# An antibody Fv against the MATH domain of At3g58240

The starting design was an antibody Fv seated over an exposed loop and neighbouring strands of the MATH domain from Arabidopsis thaliana MATH domain and coiled-coil domain-containing protein At3g58240. All structures and binding outcomes here were computed, not measured.

Target: DNKFTWVIKNFCSVSPKPIYSDQFLIGGNKWHILAYSKKRDGHQFLCLDLELVDCEFLPSEWRKVVKVSFTVVNFFSKKLSRQIGLKHCFNKKERSKGGSLFHLSELTDKKSGFLVDGEVEIVAQI

Starting design: VH: EVQLVQSGAEVKKPGESLKISCKGSGYDLTESYSGWVRQMPGKGLEWMGIIFEGGTRIRYSPSFQGQVTISADKSITTAYLQWSSLKASDTAMYYCARGVEVDQSLVFALWGQGTLVTVSS VL: DIVMTQTPLSSPVTLGQPASISCRSSQSVEASNGKNLLSWLQQRPGQPPRLLIYEASNRLSGVPDRFSGSGAGTDFTLKISRVEAEDVGVYYCMQRLQSPITFGGGTKVEIK

Computed backbone of the complex, before any changes:
Amino acid sequence: DNKFTWVIKNFCSVSPKPIYSDQFLIGGNKWHILAYSKKRDGHQFLCLDLELVDCEFLPSEWRKVVKVSFTVVNFFSKKLSRQIGLKHCFNKKERSKGGSLFHLSELTDKKSGFLVDGEVEIVAQI
Amino acid sequence: EVQLVQSGAEVKKPGESLKISCKGSGYDLTESYSGWVRQMPGKGLEWMGIIFEGGTRIRYSPSFQGQVTISADKSITTAYLQWSSLKASDTAMYYCARGVEVDQSLVFALWGQGTLVTVSS
Amino acid sequence: DIVMTQTPLSSPVTLGQPASISCRSSQSVEASNGKNLLSWLQQRPGQPPRLLIYEASNRLSGVPDRFSGSGAGTDFTLKISRVEAEDVGVYYCMQRLQSPITFGGGTKVEIK
């Protein structure tokens, strides 16, 4: 299976702070997602990084080229979901990669379809 | 052709367990929302809860939280509704519904035929 | 929870005449994109529910054009322009702007 689903509960309470998802195994590698916020021009953005876990057990010159997509799921319609993709060569010096994805004001708007029962759902596909 | 087929009618006694199913057939149901609806004899419709079959998120209506278990097996496009200990008041018709995309809107256009559950001594 | 209130509870109608069913929500069911996440369902006697209208006014494919939905925000109407014998049943509005999904209490349409 190439998907991991992360439901962030109490999103409005926790979204300003960095938080990690549970660890997950895809393609024989253990990963987790770091969610954090970044402020630009008075606006807050949700940022998501994919990070490789337990990489100290890999050969010393390890490299892994990975294509990942992050989707923030919209409950009103799958076509309203927001997605970003990235490709990165993970290695000893760069164990994590991600980007600024989503305007927090939209994600915290109860009528936009992303926030349901105080929760936001993120799907990572590798 | 996309269809929802529910498991057959059940006659049970109070205290017994029960798991009923709703199997989707058709091309593109593996990442849809499935919901369960109760209709007590002579009464209206009550939404019990919903599950996204591509994930693990379950949302129960408050009156059903802790009263039933909703689950899914995404590999066979089947949703389940389960009681650990049935009561006579669980006697009802149970419908499953599935969300589909229509004109960029997720709508519950697919409904199963219903499963009648009768609980009596 | 968003409470959905339907009126009337029963609508006896002469065959071939119009019927009108009202649904009011305790708070707006309009999403930020302007869409009203309100559906109308029909349940004929002894049958499962059937979706007629989604997003307040959009008729699902295969639903006769005598059915129409209108309204926005908190007030919605389902109209049947010319009631036929096959239209006998109970009609429900349903909102899904907010969890939990909720139904109206139903309106019974019958031929008098």

H: and L: mark the binder's heavy and light chains, and target residues have no prefix. Numbering is sequential along each chain.

The target's loop residues F75 and F76 lay at the centre. H:Y33 and H:I50 rested against F75, while L:A31, L:L37, L:R96 and L:L97 surrounded F76. On one side, H:R57 and H:R59 met the acidic patch of D117, E119 and E121. Elsewhere, CDR-H3 followed S77, K78 and K79, and L:S32 reached D109 and K111.

## CDR-H3 and the light chain around F76

The first mutant combined H:Q104D with L:L37M, and predicted binding was essentially unchanged. The aspartate kept the backbone hydrogen bond to S77 and added a salt bridge to K79, while methionine lay against F76 as leucine had. H:Y33 and H:I50 lost contact with F75, perhaps offsetting the new charge pair. The start remained the running best.

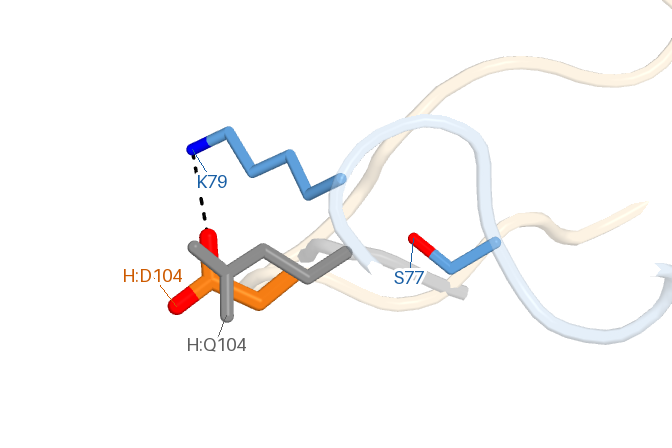
H:Q104D beside S77 and K79, with the old side chain gray, the new one orange and target residues blue. Here and below, any dashes link polar atoms that lie close in one sampled model; the text goes by what most predictions agree on, which may be fewer bonds.

H:L106N with L:R96I was expected to hurt badly. H:L106 had shared a main-chain hydrogen bond with F76, and L:R96 had both touched that residue and bonded to its backbone. The mutant could not be placed reliably, so its contacts are unknown, but polar asparagine may be a poor neighbour for this aromatic loop.

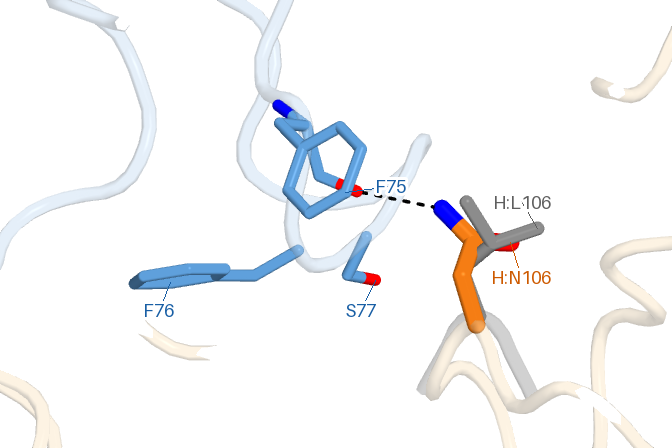
H:L106N with target residues F75, F76 and S77.

With H:L106F and L:L97D, predicted binding was far weaker, and no trustworthy pose emerged. L:L97 had covered F76 and K111. Aspartate there could put a charge against the phenyl ring, while phenylalanine at H:106 could crowd the backbone pairing with F76.

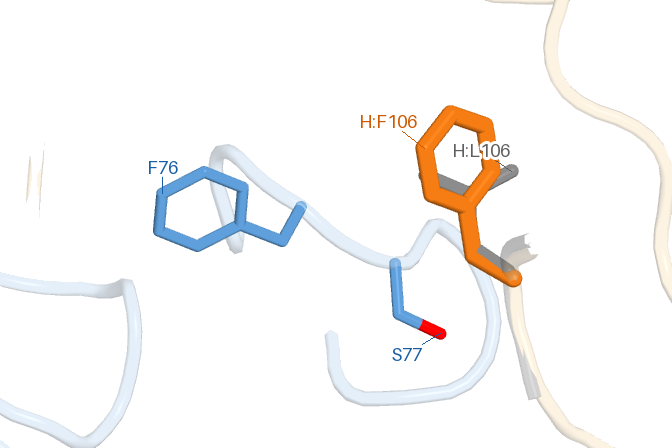
H:L106F near target F76 and S77, with the old binder laid onto the new pose.

The mutant carrying L:S32K and L:R96Y was predicted to bind much more weakly. The serine had hydrogen-bonded to D109 and the backbone of K111, and the arginine to the backbone of F76. The new placement was uncertain, though a long lysine plausibly fits badly where a small hydroxyl sat.

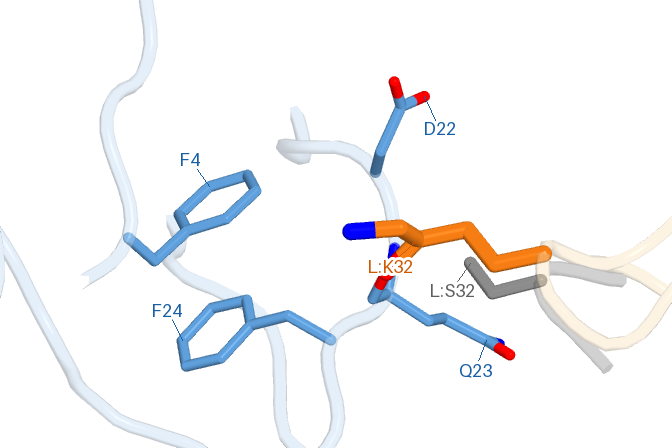
L:S32K with target F4, D22, Q23 and F24, with the old binder laid onto the new pose.

Pairing H:E31F with L:S32F made predicted binding far weaker. Phenylalanine can reproduce neither the glutamate's salt bridge to K3 nor the serine's hydrogen bond to D109. Either loss, or the added bulk, could be responsible, but the modelled complex was too uncertain to tell.

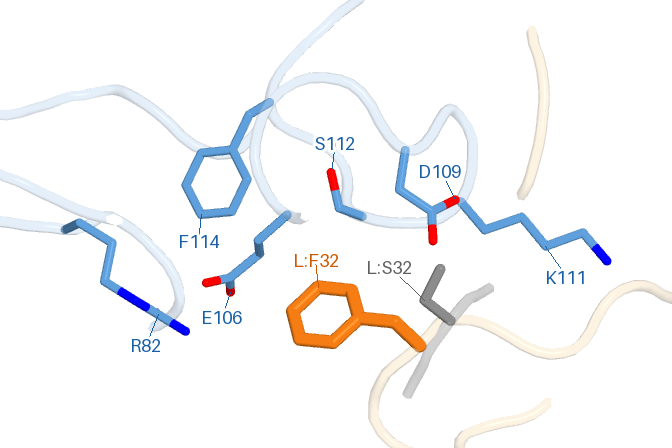
L:S32F among target residues including D109, K111 and S112.

L:R96I with L:S99L was predicted to bind far more tightly. Isoleucine gave up the bond to the F76 backbone and only grazed F75 and F76. Leucine exchanged the serine's hydrogen bond to D117 for packing against V116. H:F52 also settled onto F75 and V116, and H:E53 paired with K78, although H:E31 lost K3. A broader nonpolar surface may explain the gain. Both substitutions were carried into the new running best.

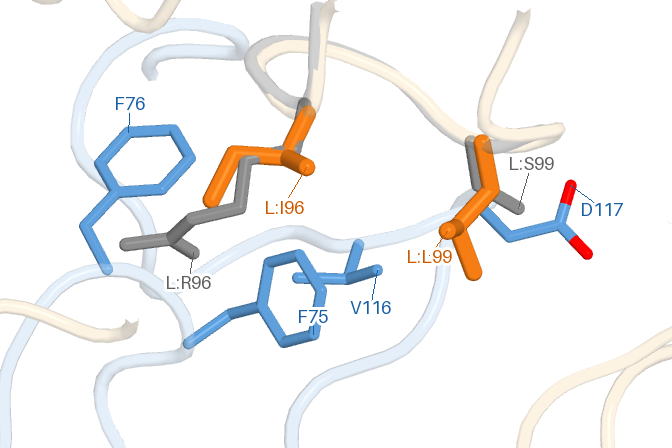
L:S99L and L:R96I with target F75, F76, V116 and D117.

## The K79 edge and the aromatic centre

H:Q104D together with the reversion L:I96R probably weakened predicted binding. Aspartate replaced the glutamine's hydrogen bond to K79 with a salt bridge, and arginine regained the F76 backbone. However, H:R57 lost its links to E121 and the V116 backbone, which may have outweighed those gains.

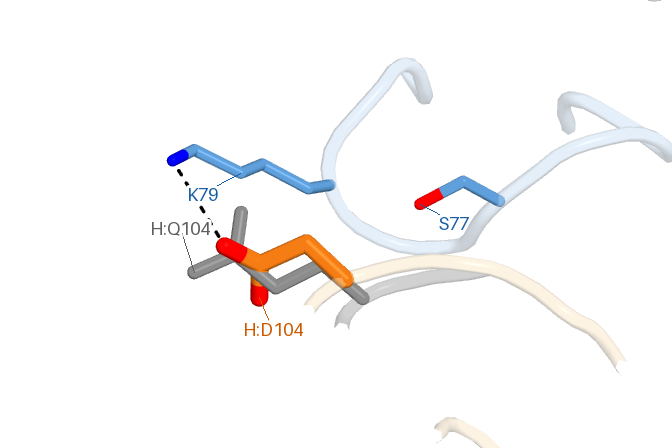
H:Q104D alongside target S77 and K79.

Combining H:Q104D with H:L106N was expected to hurt. The K79 salt bridge formed again. Asparagine retained the main-chain bond to F76, but hydrogen-bonded to the F75 backbone where leucine had packed against that residue. H:F52 also left F75 and V116, suggesting that polar contacts were poor compensation for lost hydrophobic cover.

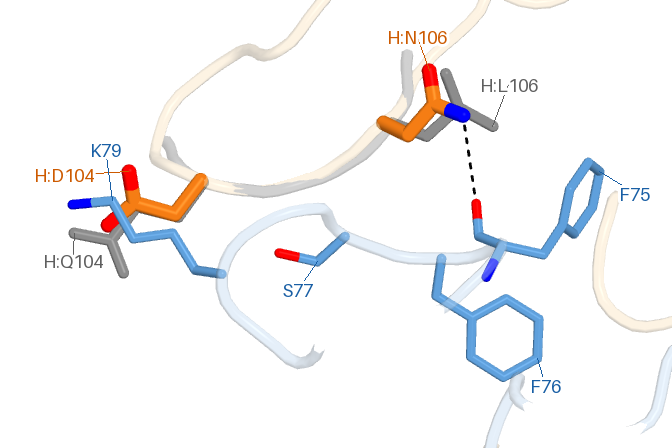
H:Q104D and H:L106N with target F75, F76, S77 and K79.

For H:Q104D plus L:S32A, predicted binding was weaker. Aspartate paired with K79 as before. Alanine kept the main-chain bond to K111 and touched S112, but had no hydroxyl for D109 or the K111 backbone. This suggests that small size alone is insufficient at L:32, although H:F52 lost its packing here too.

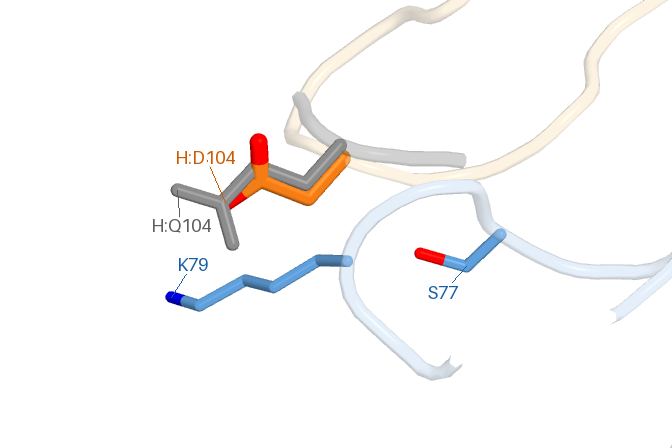
H:Q104D next to target S77 and K79.

H:F52V with H:Q104D was predicted to bind far more weakly. The phenylalanine had spanned F75 and V116, whereas the shorter valine merely brushed E121. Aspartate reached K79, but H:R57 lost its bonds to E119 and the V116 backbone. Since the earlier H:Q104D mutants suffered less, the missing ring is the likelier cause.

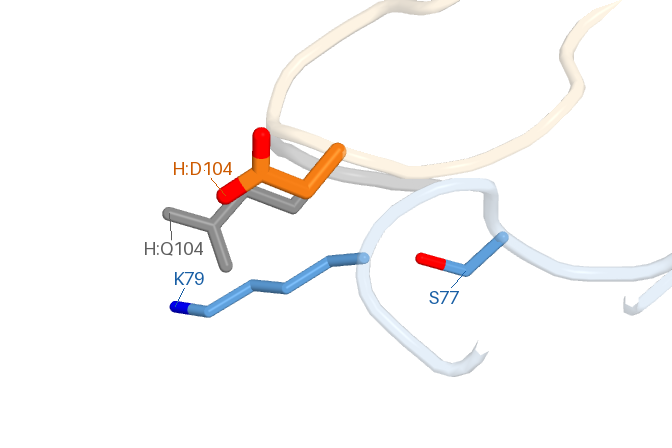
H:Q104D and the target's S77 and K79.

H:L106N alongside L:E30L was expected to hurt severely. H:L106 had contacted both F75 and F76, while L:E30 had only skimmed K111. There was no dependable structure to inspect, but the result fitted the other losses involving H:106. The running best still carried just L:R96I and L:S99L.

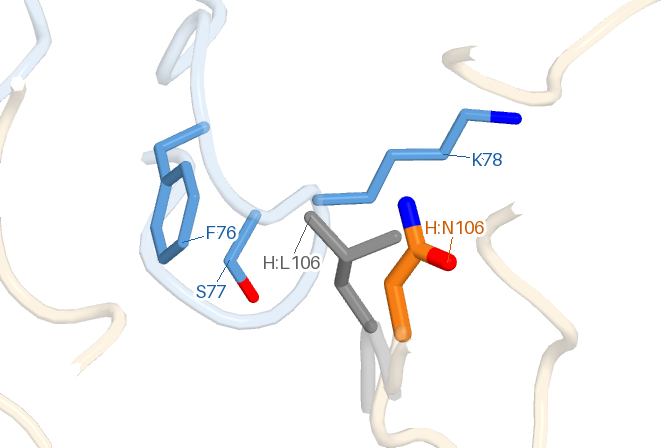
H:L106N near target F76, S77 and K78, with the old binder laid onto the new pose.

## CDR-H2 and the strand face

With H:G54S and L:I96R, predicted binding was stronger. Glycine had made no consistent contact, and serine now leaned on the strand residue T5. Arginine recovered its bond to the F76 backbone, and H:E101 engaged S77, while H:E53 released K78. The earlier mutant containing L:I96R had shown no benefit, which hints at the serine without isolating it. This became the running best.

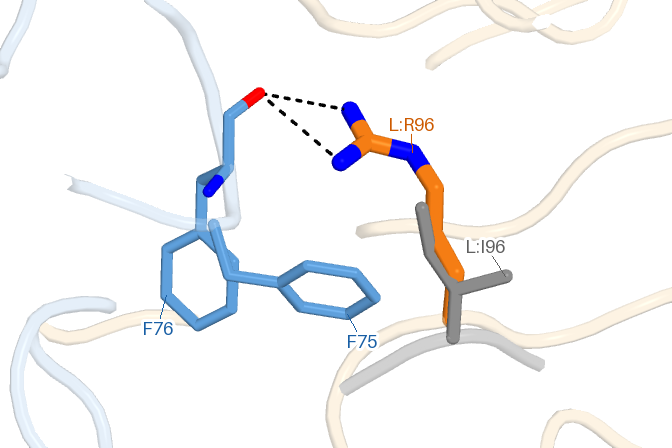
L:I96R beside target F75 and F76.

H:R59H with L:A31L was predicted to bind much more weakly. Histidine hydrogen-bonded to D117 but lacked the arginine's salt bridge to E119. Being shorter and mostly neutral, it may suit this acidic patch less well. Leucine touched K111 as well as F76, but its neighbour L:S32 lost the bond to D109, so the extra bulk may also have been costly.

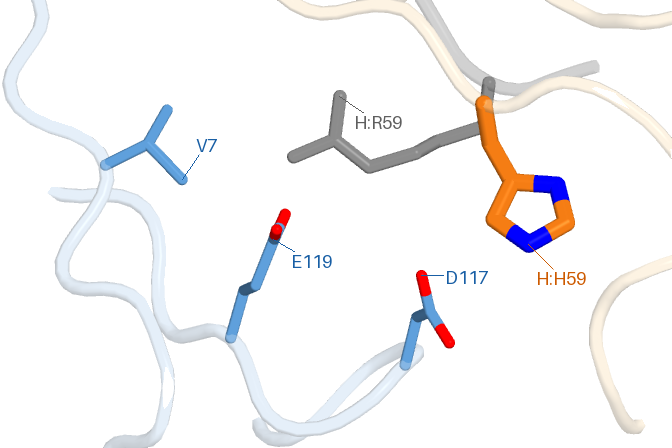
H:R59H with target V7, D117 and E119.

## CDR-H3 along F76 to K79

Introducing H:E101W and H:Q104K left predicted binding far weaker. Tryptophan still lay against S77 and K78, but without the glutamate's hydrogen bonds. Lysine kept the glutamine's contacts and added a main-chain bond to K78. Removing an acid and adding a base beside K78 and K79 probably made the electrostatics less favorable.

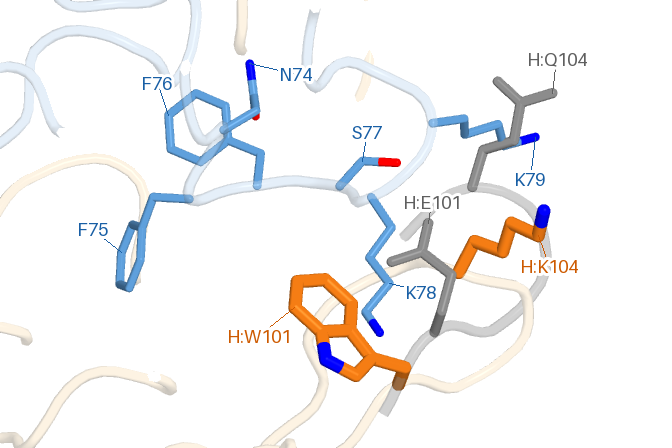
H:E101W and H:Q104K along the target stretch from N74 to K79.

H:S105N with L:I101Y was expected to hurt greatly. Before and after, H:105 made only glancing contact with F76 and S77, as did L:101 with F75, so their own contacts do not explain the result. The larger side chains may have disturbed their neighbours, since H:Y33 and H:I50 came off F75 and H:F52 came off V116.

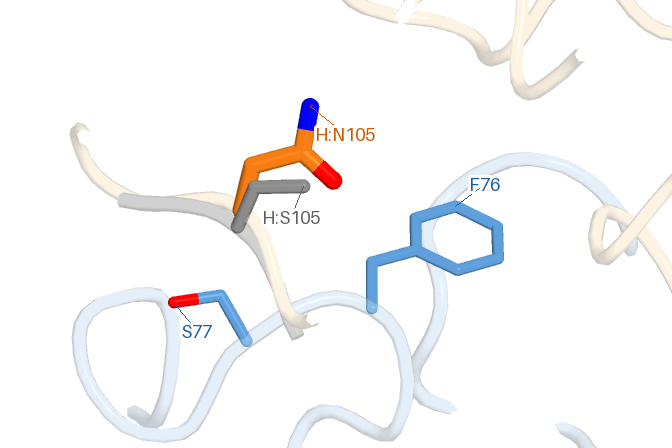
H:S105N near target F76 and S77.

H:Q104D with H:S105T was predicted to bind about as tightly as the running best. Aspartate added its salt bridge to K79, and threonine turned a marginal contact into a hydrogen bond with the F76 backbone. Possibly in exchange, H:S54 left T5 and H:E101 lost its bond to S77.

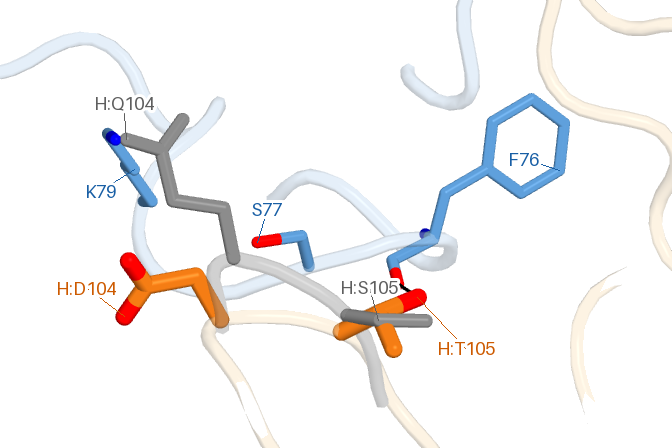
H:Q104D and H:S105T with target F76, S77 and K79.

H:E31G plus H:S105T made little difference to predicted binding. The glutamate had been only loosely near K3 and K78, and glycine bonded to K78 through its backbone. Threonine again reached the F76 backbone, while H:E101 again lost its S77 bond. Neither threonine mutant was carried forward.

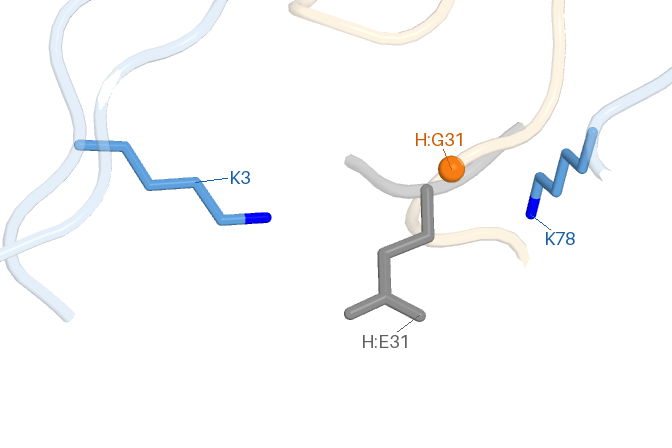
H:E31G with target K3 and K78.

## CDR-H2 between F75 and the acidic patch

H:E53P with L:R96I was expected to help slightly. The glutamate had scarcely reached V73 and K78, and proline made no lasting contact. Isoleucine again gave up the F76 backbone bond. H:R59 gained packing against E119 and H:Q104 bonded to K79, but H:F52 left V116 and H:E101 left S77. These exchanges do not clearly explain the gain, though proline may have stiffened the loop. The mutant became the running best.

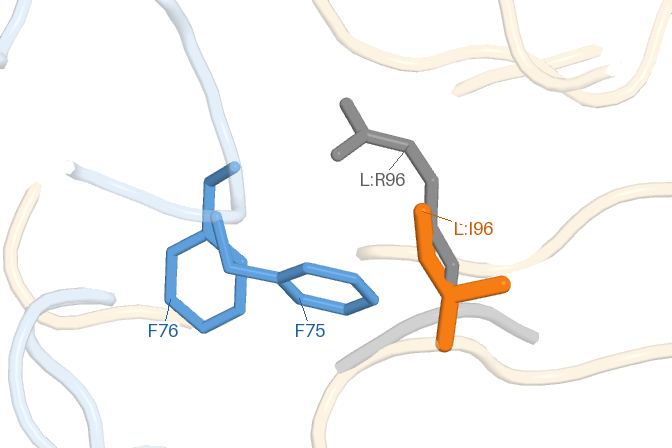
L:R96I beside target F75 and F76.

With H:F52K and H:R57Y, predicted binding was far weaker. Lysine formed a salt bridge to E121 but abandoned F75, which also lost contact with L:L99. Tyrosine kept only the packing against V7, giving up the arginine's bonds to E119, E121 and the V116 backbone. The new charge pair apparently could not replace all of that.

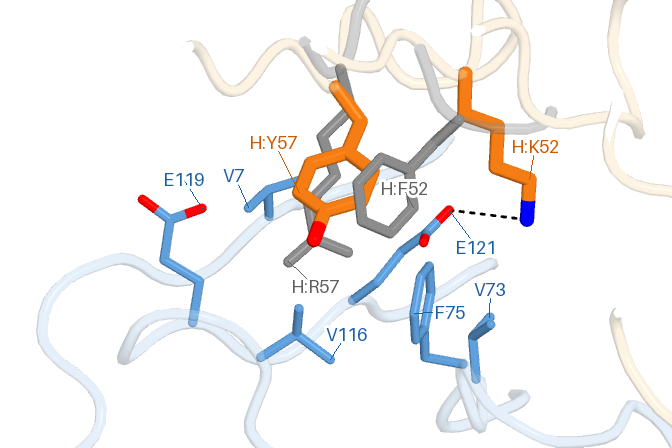
H:R57Y and H:F52K among target residues including V7, F75, V116, E119 and E121.

## What the target wants from a binder

The best design overall carried H:E53P, H:G54S, L:R96I and L:S99L. It was predicted to bind far more tightly than the start, with a confidently modelled interface.

Final design: VH: EVQLVQSGAEVKKPGESLKISCKGSGYDLTESYSGWVRQMPGKGLEWMGIIFPSGTRIRYSPSFQGQVTISADKSITTAYLQWSSLKASDTAMYYCARGVEVDQSLVFALWGQGTLVTVSS VL: DIVMTQTPLSSPVTLGQPASISCRSSQSVEASNGKNLLSWLQQRPGQPPRLLIYEASNRLSGVPDRFSGSGAGTDFTLKISRVEAEDVGVYYCMQILQLPITFGGGTKVEIK

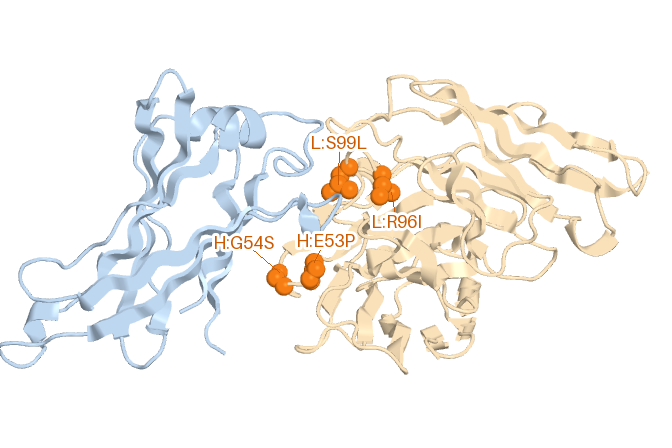
The whole final complex, with the target pale blue, the binder pale orange and side chains that differ from the start as orange spheres.

Because substitutions came in pairs, preferences at single positions are inferences. The predictions favor a hydrophobic enclosure for the central loop: H:Y33, H:I50, H:F52 and H:L106 on F75, with L:A31, L:L37 and L:L97 on F76, and leucine at L:99 spanning F75 and V116. At L:96, both isoleucine and arginine appeared in improved mutants.

Around that centre, they favor arginines at H:57 and H:59 for the acidic patch, glutamate at H:101 beside K78, and serine at L:32 for D109 and K111. Serine at H:54 against T5 and proline at H:53 may add something. Glutamine sufficed at H:104, where no mutant with a salt bridge to K79 improved predicted binding.

The predictions argue against replacing H:F52 or H:L106, adding positive charge near K78 and K79, putting an acid against F76, or introducing bulky residues at L:31, L:32 and L:101. Extra polar contacts at the rim are not expected to make up for uncovering F75.